Designing a nanobody against PurS

An exposed β-strand edge offers a binder backbone hydrogen bonds, but at this site it comes with a mixture of charged and aromatic side chains. The chemical problem is to cover that surface while compensating the polar groups that lose contact with water. The target is PurS, a subunit of phosphoribosylformylglycinamidine synthase from Prochlorococcus. All structures here, and all gains, losses and ties, are computed estimates rather than measurements.

Target sequence: MDQFEVKVFIRLRPSVLDPAGEAIKSASSKLGVEGIKSLRIGKMIEVKIEGNKEGDIKEKIDILCDRLFANTVIEDFEYSIKKL

Starting nanobody: DVQLVESGGGLVQPGGSLRLSCAASGRTVSKYSMGWFRQAPGKAREFVVAISRLGNIFDAVSLEGRFTISRDNAKNTVYLQINSLRPEDTAVYYCASAEERRGHQVNDEDDYDYWGQGTLVTVSS

Here is the predicted structure of the unmutated complex.
């Protein structure tokens, strides 16, 4: 079995409102930080996973992203797979 | 029609630097994943660096940060800055773009849909 490192980035689509990002932007102004034009939050998930080949890892990561890591109705995901 | 045209290749000395350009037409470079791959003589094409449509930068660990991607949205162009050139960097360099999709493996050439013709970089040995 080989070891793989997967970095997954998940972001709301640009057309989707990000209430958490807006709340943080407002809080930043209260701290005296001005000039923020926009602020949006995303997720980065680091996964170490073992398998025989990268194709098998890709299949598992797609399942996890589609069913667990992301709300695919409003979010997009992307990742890289590196053999360790 | 999506077209990607690489330029800027040539003969360079070891330790030098080079900037490659990828002019795009038929799509806006800021809205799609854009990547650079290279193929040395007799070798498989390999991933170099990409900037995703989400704005994240992915690079090959083995290249030790010597390769930097950037984009100029006004010129609809993506650049590859190559520093500290070595003879093993001799290759044809390809620009590639992926269609919009919900999920994307940024360092897998099979996830890229459009390719340029390539530009040759030769580093003297």
């Amino acid at each position: 079995m080989d070891q793989f490192e997967v970095k997954v980035f998940i972001r709301l689509r640009p057309s989707v409102l990000d209430p958490a990002g807006e709340a943080i932007k407002s809080a930043s102004s209260k701290l005296g930080v001005e000039g923020i034009k926009s602020l949006r939050i995303g997720k980065m998930i680091e996964v170490k996973i073992e398998g025989n080949k990268e194709g098998d890892i890709k299949e598992k990561i797609d399942i996890l992203c589609d069913r667990l890591f992301a709300n695919t109705v409003i979010e997009d995901f992307e990742y890289s797979i590196k053999k360790l | 029609d999506v077209q990607l045209v690489e330029s800027g290749g040539g003969l360079v000395q070891p330790g030098g630097s080079l900037r490659l350009s990828c002019a795009a037409s038929g799509r806006t470079v800021s809205k799609y994943s854009m990547g650079w791959f290279r193929q040395a003589p007799g070798k498989a094409r390999e991933f170099v660096v990409a900037i995703s449509r989400l704005g994240n930068i992915f690079d090959a660990v083995s290249l030790e940060g010597r390769f930097t991607i950037s984009r100029d949205n006004a010129k609809n162009t993506v650049y590859l800055q190559i520093n500290s050139l070595r003879p093993e960097d001799t290759a044809v360099y390809y620009c590639a773009s992926a269609e919009e999709r919900r999920g994307h493996q940024v360092n897998d050439e099979d996830d890229y849909d459009y390719w340029g013709q390539g530009t040759l970089v030769t580093v003297s040995s």

Numbering is sequential along each chain, not by an antibody scheme. In the starting model, the nanobody's CDR3 pairs with the backbone of target Y79, while CDR2 lies over target F9, D76 and E78. Each design mutates the running best, initially this nanobody, and is compared with it.

1. S52Q+R53K changes two CDR2 residues: S52 hydrogen-bonds to target E78, and R53 rests against target D76 in a salt bridge. The pair is predicted to diminish binding greatly. No reliable bound structure emerges, so neither mutation can be singled out.

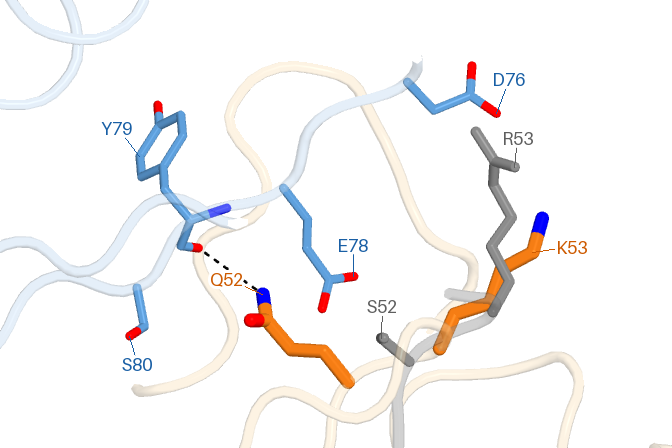
S52Q+R53K near target D76 and E78, with old side chains gray, new ones orange and target residues blue. These views use one predicted model apiece and draw its polar contacts as dashes; the text follows the consensus of the predictions, so the two can differ.

2. F58Y adds a hydroxyl to a CDR2 ring that touches target F9, E78, Y79 and S80. The modelled interaction is essentially unchanged, and the mutation is not kept. Y58 gains a hydrogen bond to target E78 but loses the Y79 contact; the bond may merely repay the cost of displacing water.

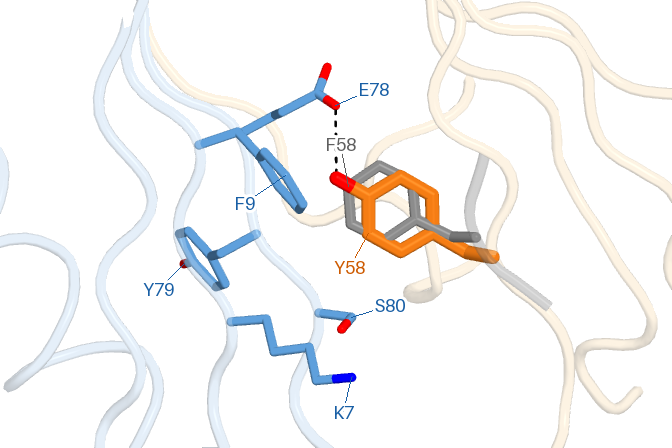
F58Y beside target F9, E78, Y79 and S80.

3. Q105G+D111E alters CDR3, where Q105 hydrogen-bonds to target E54 and lies against Y79 and I81, and binder D111 forms a salt bridge with target K58. By the model, this design is less likely to bind. Its placement is uncertain, so the missing glutamine side chain and the longer acid both remain possible causes.

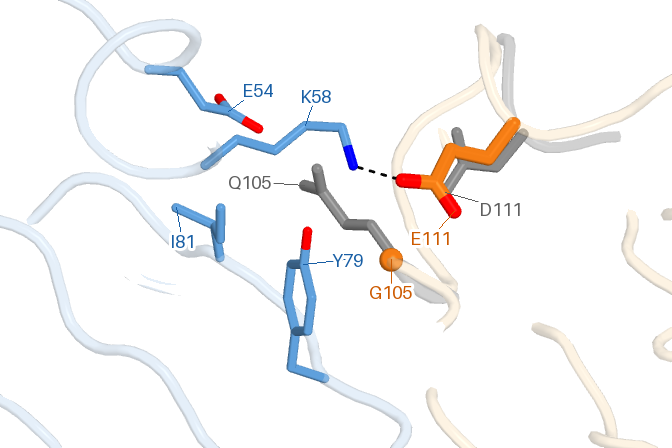
Q105G+D111E with target E54, K58, Y79 and I81.

4. R102N+Q105Y replaces the same glutamine along with CDR3's R102, which pairs with the charge of target D66 and touches T72 and F77. The mutations are predicted to destabilize the complex. Without a dependable bound arrangement, contacts cannot explain why.

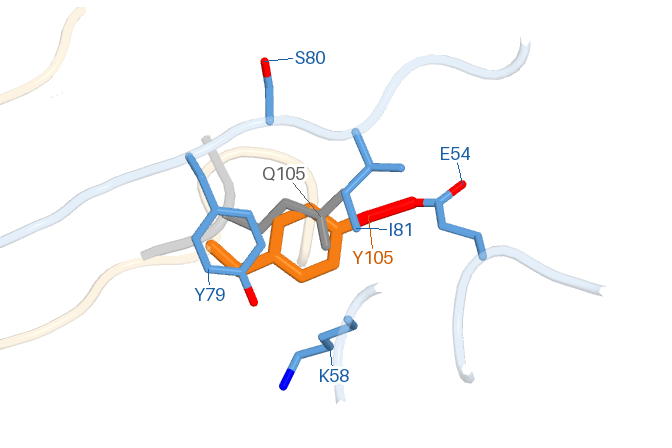
Q105Y, one of the two mutations, near target E54, K58, Y79 and I81.

5. L54F replaces a CDR2 leucine that touches target E78 and makes a backbone hydrogen bond to target R11. The modelled interaction gets stronger, making this the running best. F54 spreads across target F9, R11, D76, F77 and E78, suggesting that a broad ring covers this strand surface better than a branched side chain.

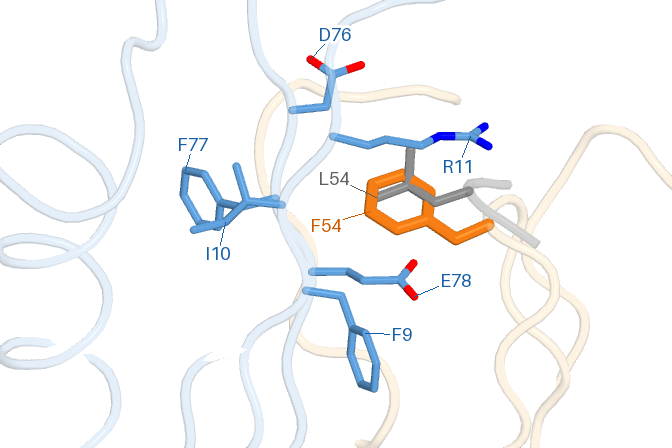
L54F among target F9, R11, D76, F77 and E78.

6. Q105Y now comes alone, replacing an amide that in the running best hydrogen-bonds to target E54 and K58 beside Y79 and I81. It is predicted to diminish binding. Y105 keeps the bond to target E54 but not to K58, and binder D108 and D111 lose their salt bridges to that lysine. A backbone hydrogen bond from binder D59 to target K82 also goes. The ring probably disrupts a closely fitted polar network.

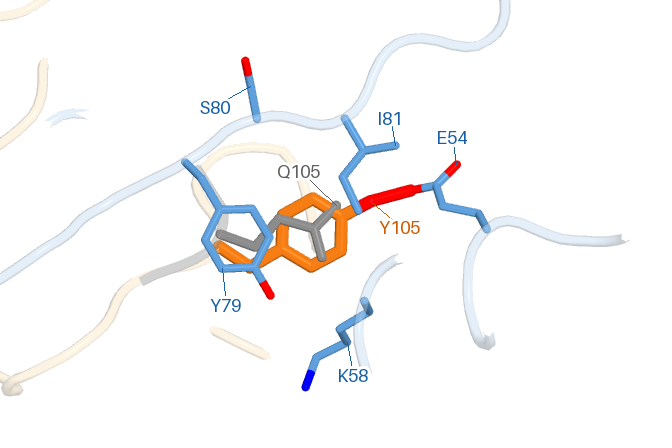
Q105Y beside target E54, K58, Y79 and I81.

7. N56I+V106L changes both loops. N56 touches target F9 and hydrogen-bonds to E78; binder V106 touches target E78 and pairs with the Y79 backbone. The modelled interaction gets much weaker. L106 preserves the valine's contacts, whereas I56 loses the hydrogen bond, and binder F54 slips off target F9 and F77. Depriving a carboxylate of a polar partner may be costly, though the mutations are not tested separately.

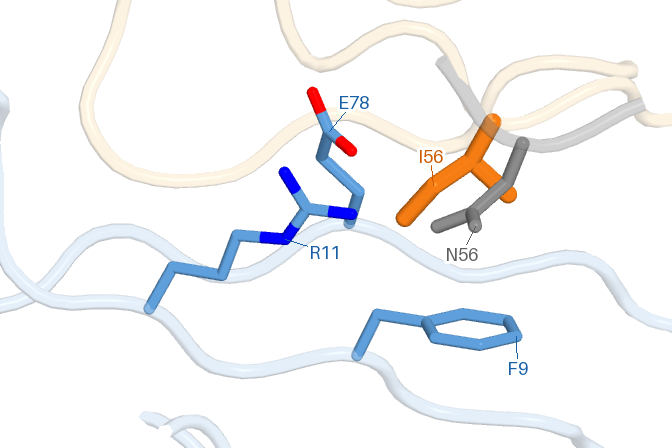
N56I, one of the two mutations, near target F9, R11 and E78.

8. G103S adds a side chain to a CDR3 glycine that only grazes target F77. The design is less likely to bind, by the model. Yet S103 hydrogen-bonds to target D62 and rests against F77, so the contacts do not explain the loss. Perhaps the loop needs glycine's backbone freedom.

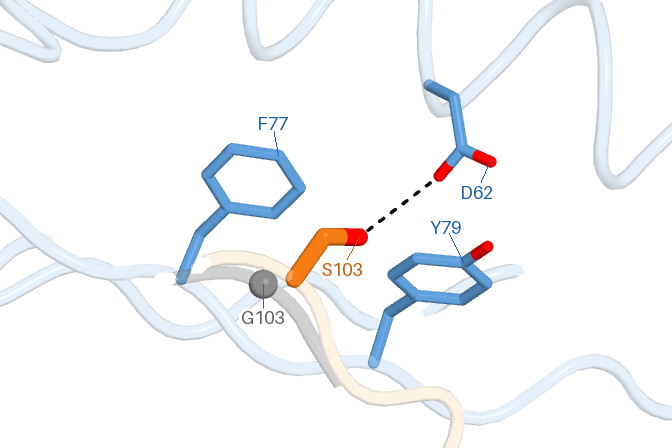
G103S with target D62, F77 and Y79.

9. F54E puts an acid in place of the ring spanning target F9, R11, D76, F77 and E78. This is predicted to destabilize the complex severely. E54 touches only target R11, and binder V106 loses contact with target E78. Lost packing and repulsion from the target's nearby acids are both plausible causes.

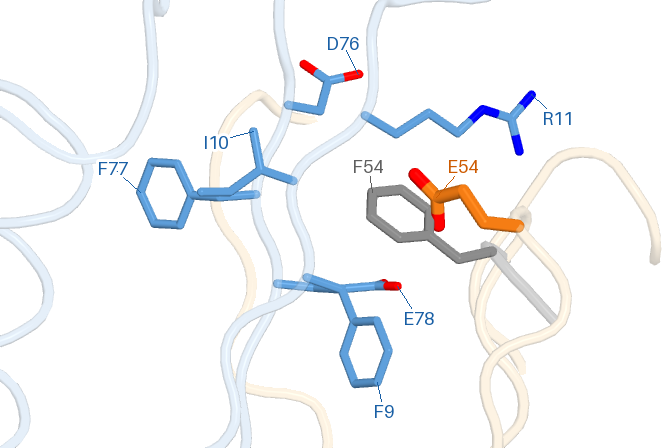
F54E among target F9, R11, D76, F77 and E78.

10. F58Y+H104Y changes the ring lying on target F9, E78 and S80, and a CDR3 histidine whose backbone pairs with target F77 and Y79. Together they are predicted to boost binding, and both are carried forward. Each tyrosine keeps those contacts and hydrogen-bonds to target E78, against which Y104 also packs. Since F58Y alone was neutral earlier, the gain probably comes from H104Y or from the combination.

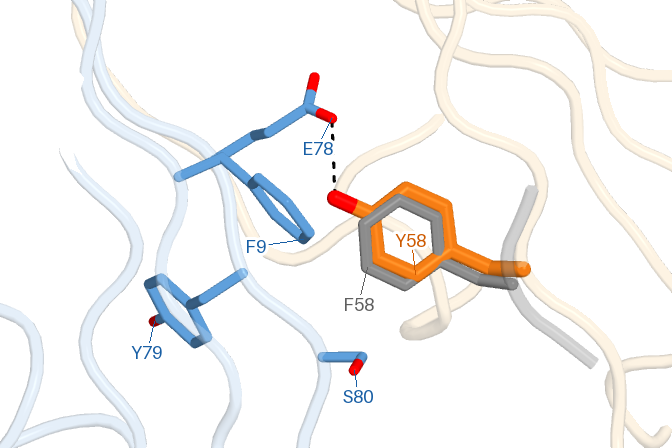
F58Y, one of the two mutations, beside target F9, E78 and S80.

11. S52Y+G103I enlarges two small residues, the serine bonded to target E78 and the glycine brushing target F77. By the model, binding becomes far less likely. The nanobody cannot be placed with confidence; crowding at either position is a reasonable guess.

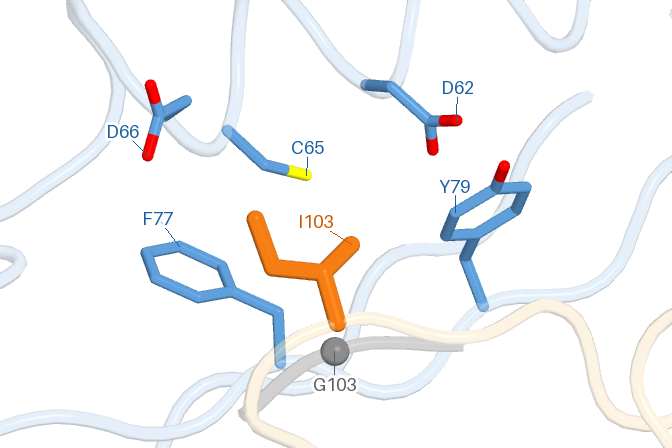
G103I, one of the two mutations, near target D62, D66, F77 and Y79.

12. Y104D replaces the tyrosine that both lies against target E78 and hydrogen-bonds to it. The modelled interaction weakens. D104 puts a negative charge beside that glutamate and retains backbone pairing with target Y79 but not F77. Repulsion probably compounds the loss of the ring.

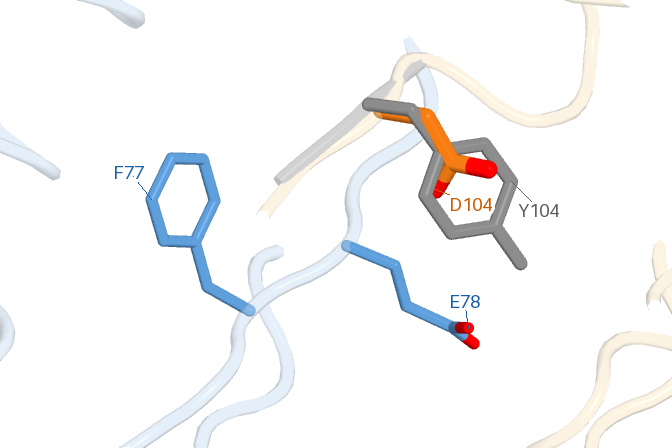
Y104D beside target F77 and E78.

13. F54H puts a smaller, more polar ring where phenylalanine covers target F9, R11 and D76 through E78. The mutation is predicted to diminish binding. H54 contacts only target R11, and binder Y104 loses its hydrogen bond to target E78. Aromaticity alone seems insufficient here without a broad nonpolar face.

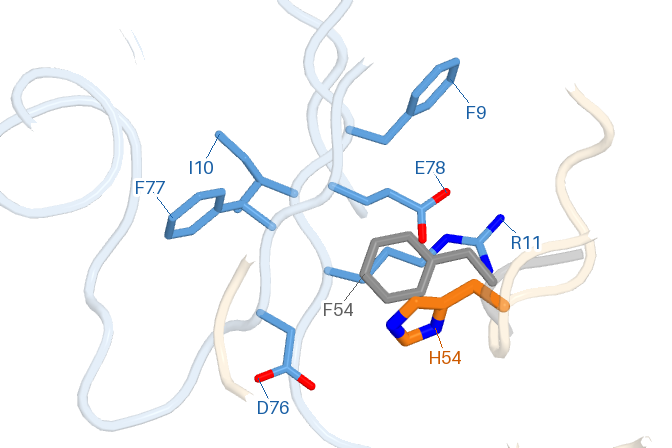
F54H among target F9, R11, D76, F77 and E78.

14. R102Y replaces the arginine that forms a salt bridge with target D66, touches T72 and pairs with the F77 backbone. It is predicted to stabilize the complex and joins the running best. Y102 hydrogen-bonds to target D66, keeps the other contacts and adds packing against F77. A hydrogen bond plus ring packing apparently outweighs the ion pair.

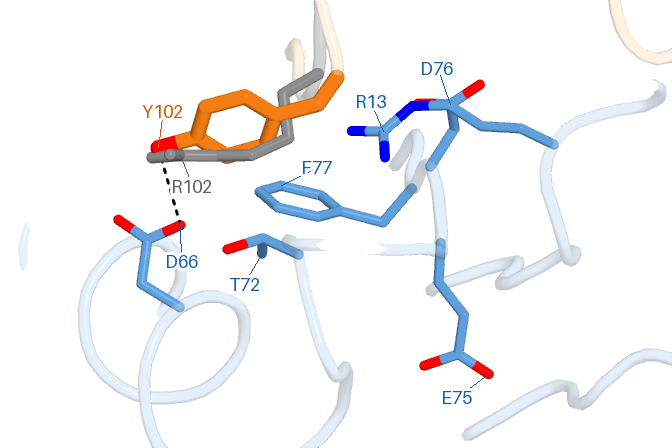
R102Y with target D66, T72 and F77.

15. E100Y+Q105R changes a CDR3 glutamate with no persistent target contact and the glutamine bonded to target E54 and K58. The modelled interaction gets weaker. Y100 hydrogen-bonds to target R13 and D76, and binder R105 forms a salt bridge with target E54. However, target K58 loses its hydrogen bond to position 105 and its salt bridge with binder D108. A positive charge beside this lysine may cost more than the new contacts return.

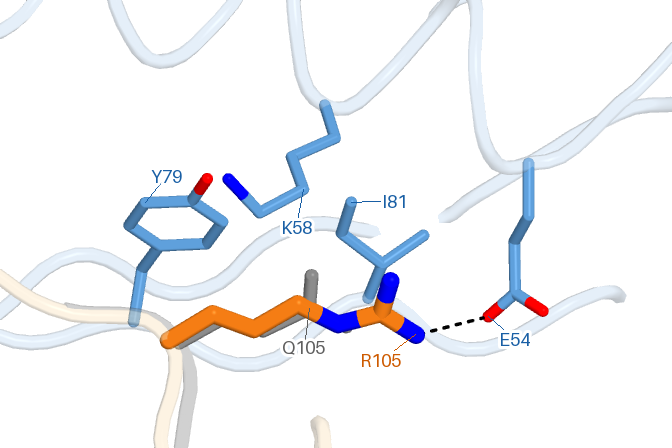
Q105R, one of the two mutations, near target E54, K58, Y79 and I81.

16. Y102W enlarges the ring that lies on target T72 and F77 and hydrogen-bonds to D66. The model finds this design less likely to bind. W102 retains the packing and backbone pairing but not the bond to target D66, suggesting that this acid needs a partner, which tyrosine and arginine both supply.

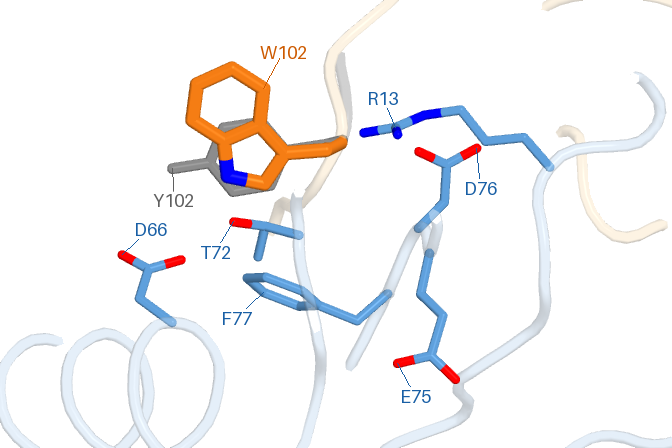
Y102W with target D66, T72 and F77.

17. F54W+E100Y changes the phenylalanine covering target F9, R11 and D76 through E78, together with the unengaged CDR3 glutamate. The pair is predicted to boost binding, and both mutations are kept. W54 extends the packing to target I10. Binder Y100 again hydrogen-bonds to target R13 and D76 and rests against the latter, while binder R53 gives up its packing there but keeps its salt bridge. Either mutation, or both, could supply the gain.

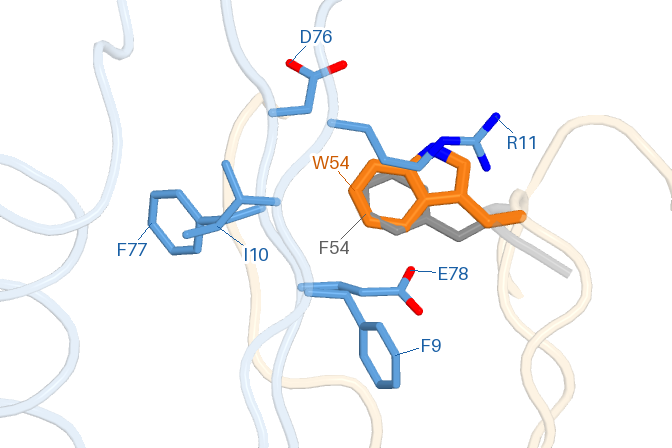
F54W, one of the two mutations, among target F9, I10, R11, D76, F77 and E78.

Design 17 is the overall best. It carries L54W+F58Y+E100Y+R102Y+H104Y, has a confidently modelled interface and is, by the model, far more likely to bind than the starting nanobody.

Final sequence: DVQLVESGGGLVQPGGSLRLSCAASGRTVSKYSMGWFRQAPGKAREFVVAISRWGNIYDAVSLEGRFTISRDNAKNTVYLQINSLRPEDTAVYYCASAEYRYGYQVNDEDDYDYWGQGTLVTVSS

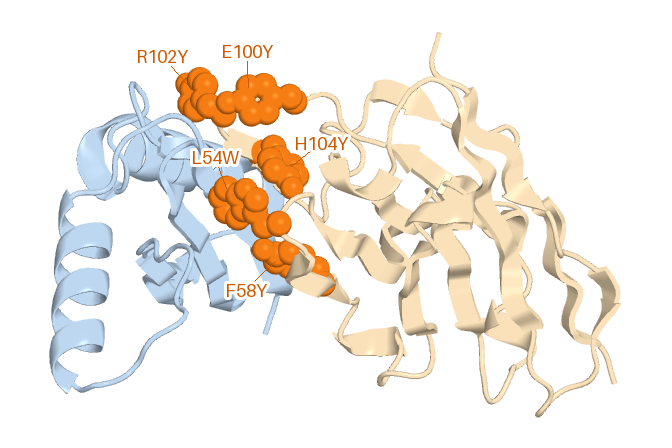
The whole final complex, with the target pale blue, the binder pale orange and side chains that differ from the start as orange spheres.

The predictions favor a binder that pairs with the backbone of target F77 and Y79 through CDR3 positions 102, 104 and 106, and covers the neighboring surface with rings. Binder position 54 suits a large, mostly nonpolar aromatic, phenylalanine or tryptophan. Tyrosine suits positions where a ring can pack while hydrogen-bonding to an acid: 102 at target D66, probably 104 at target E78, and possibly 100 at target D76.

They also favor keeping the polar networks intact: binder S52, N56 and Y58 around target E78, binder R53 at target D76, and binder Q105, D108 and D111 around target K58. The changes to avoid are acids at binder positions 54 and 104, histidine at 54, tryptophan at 102, replacement of G103, and bulky or positive residues at 105. On this surface, a new hydrogen bond or salt bridge is not by itself enough to improve predicted binding.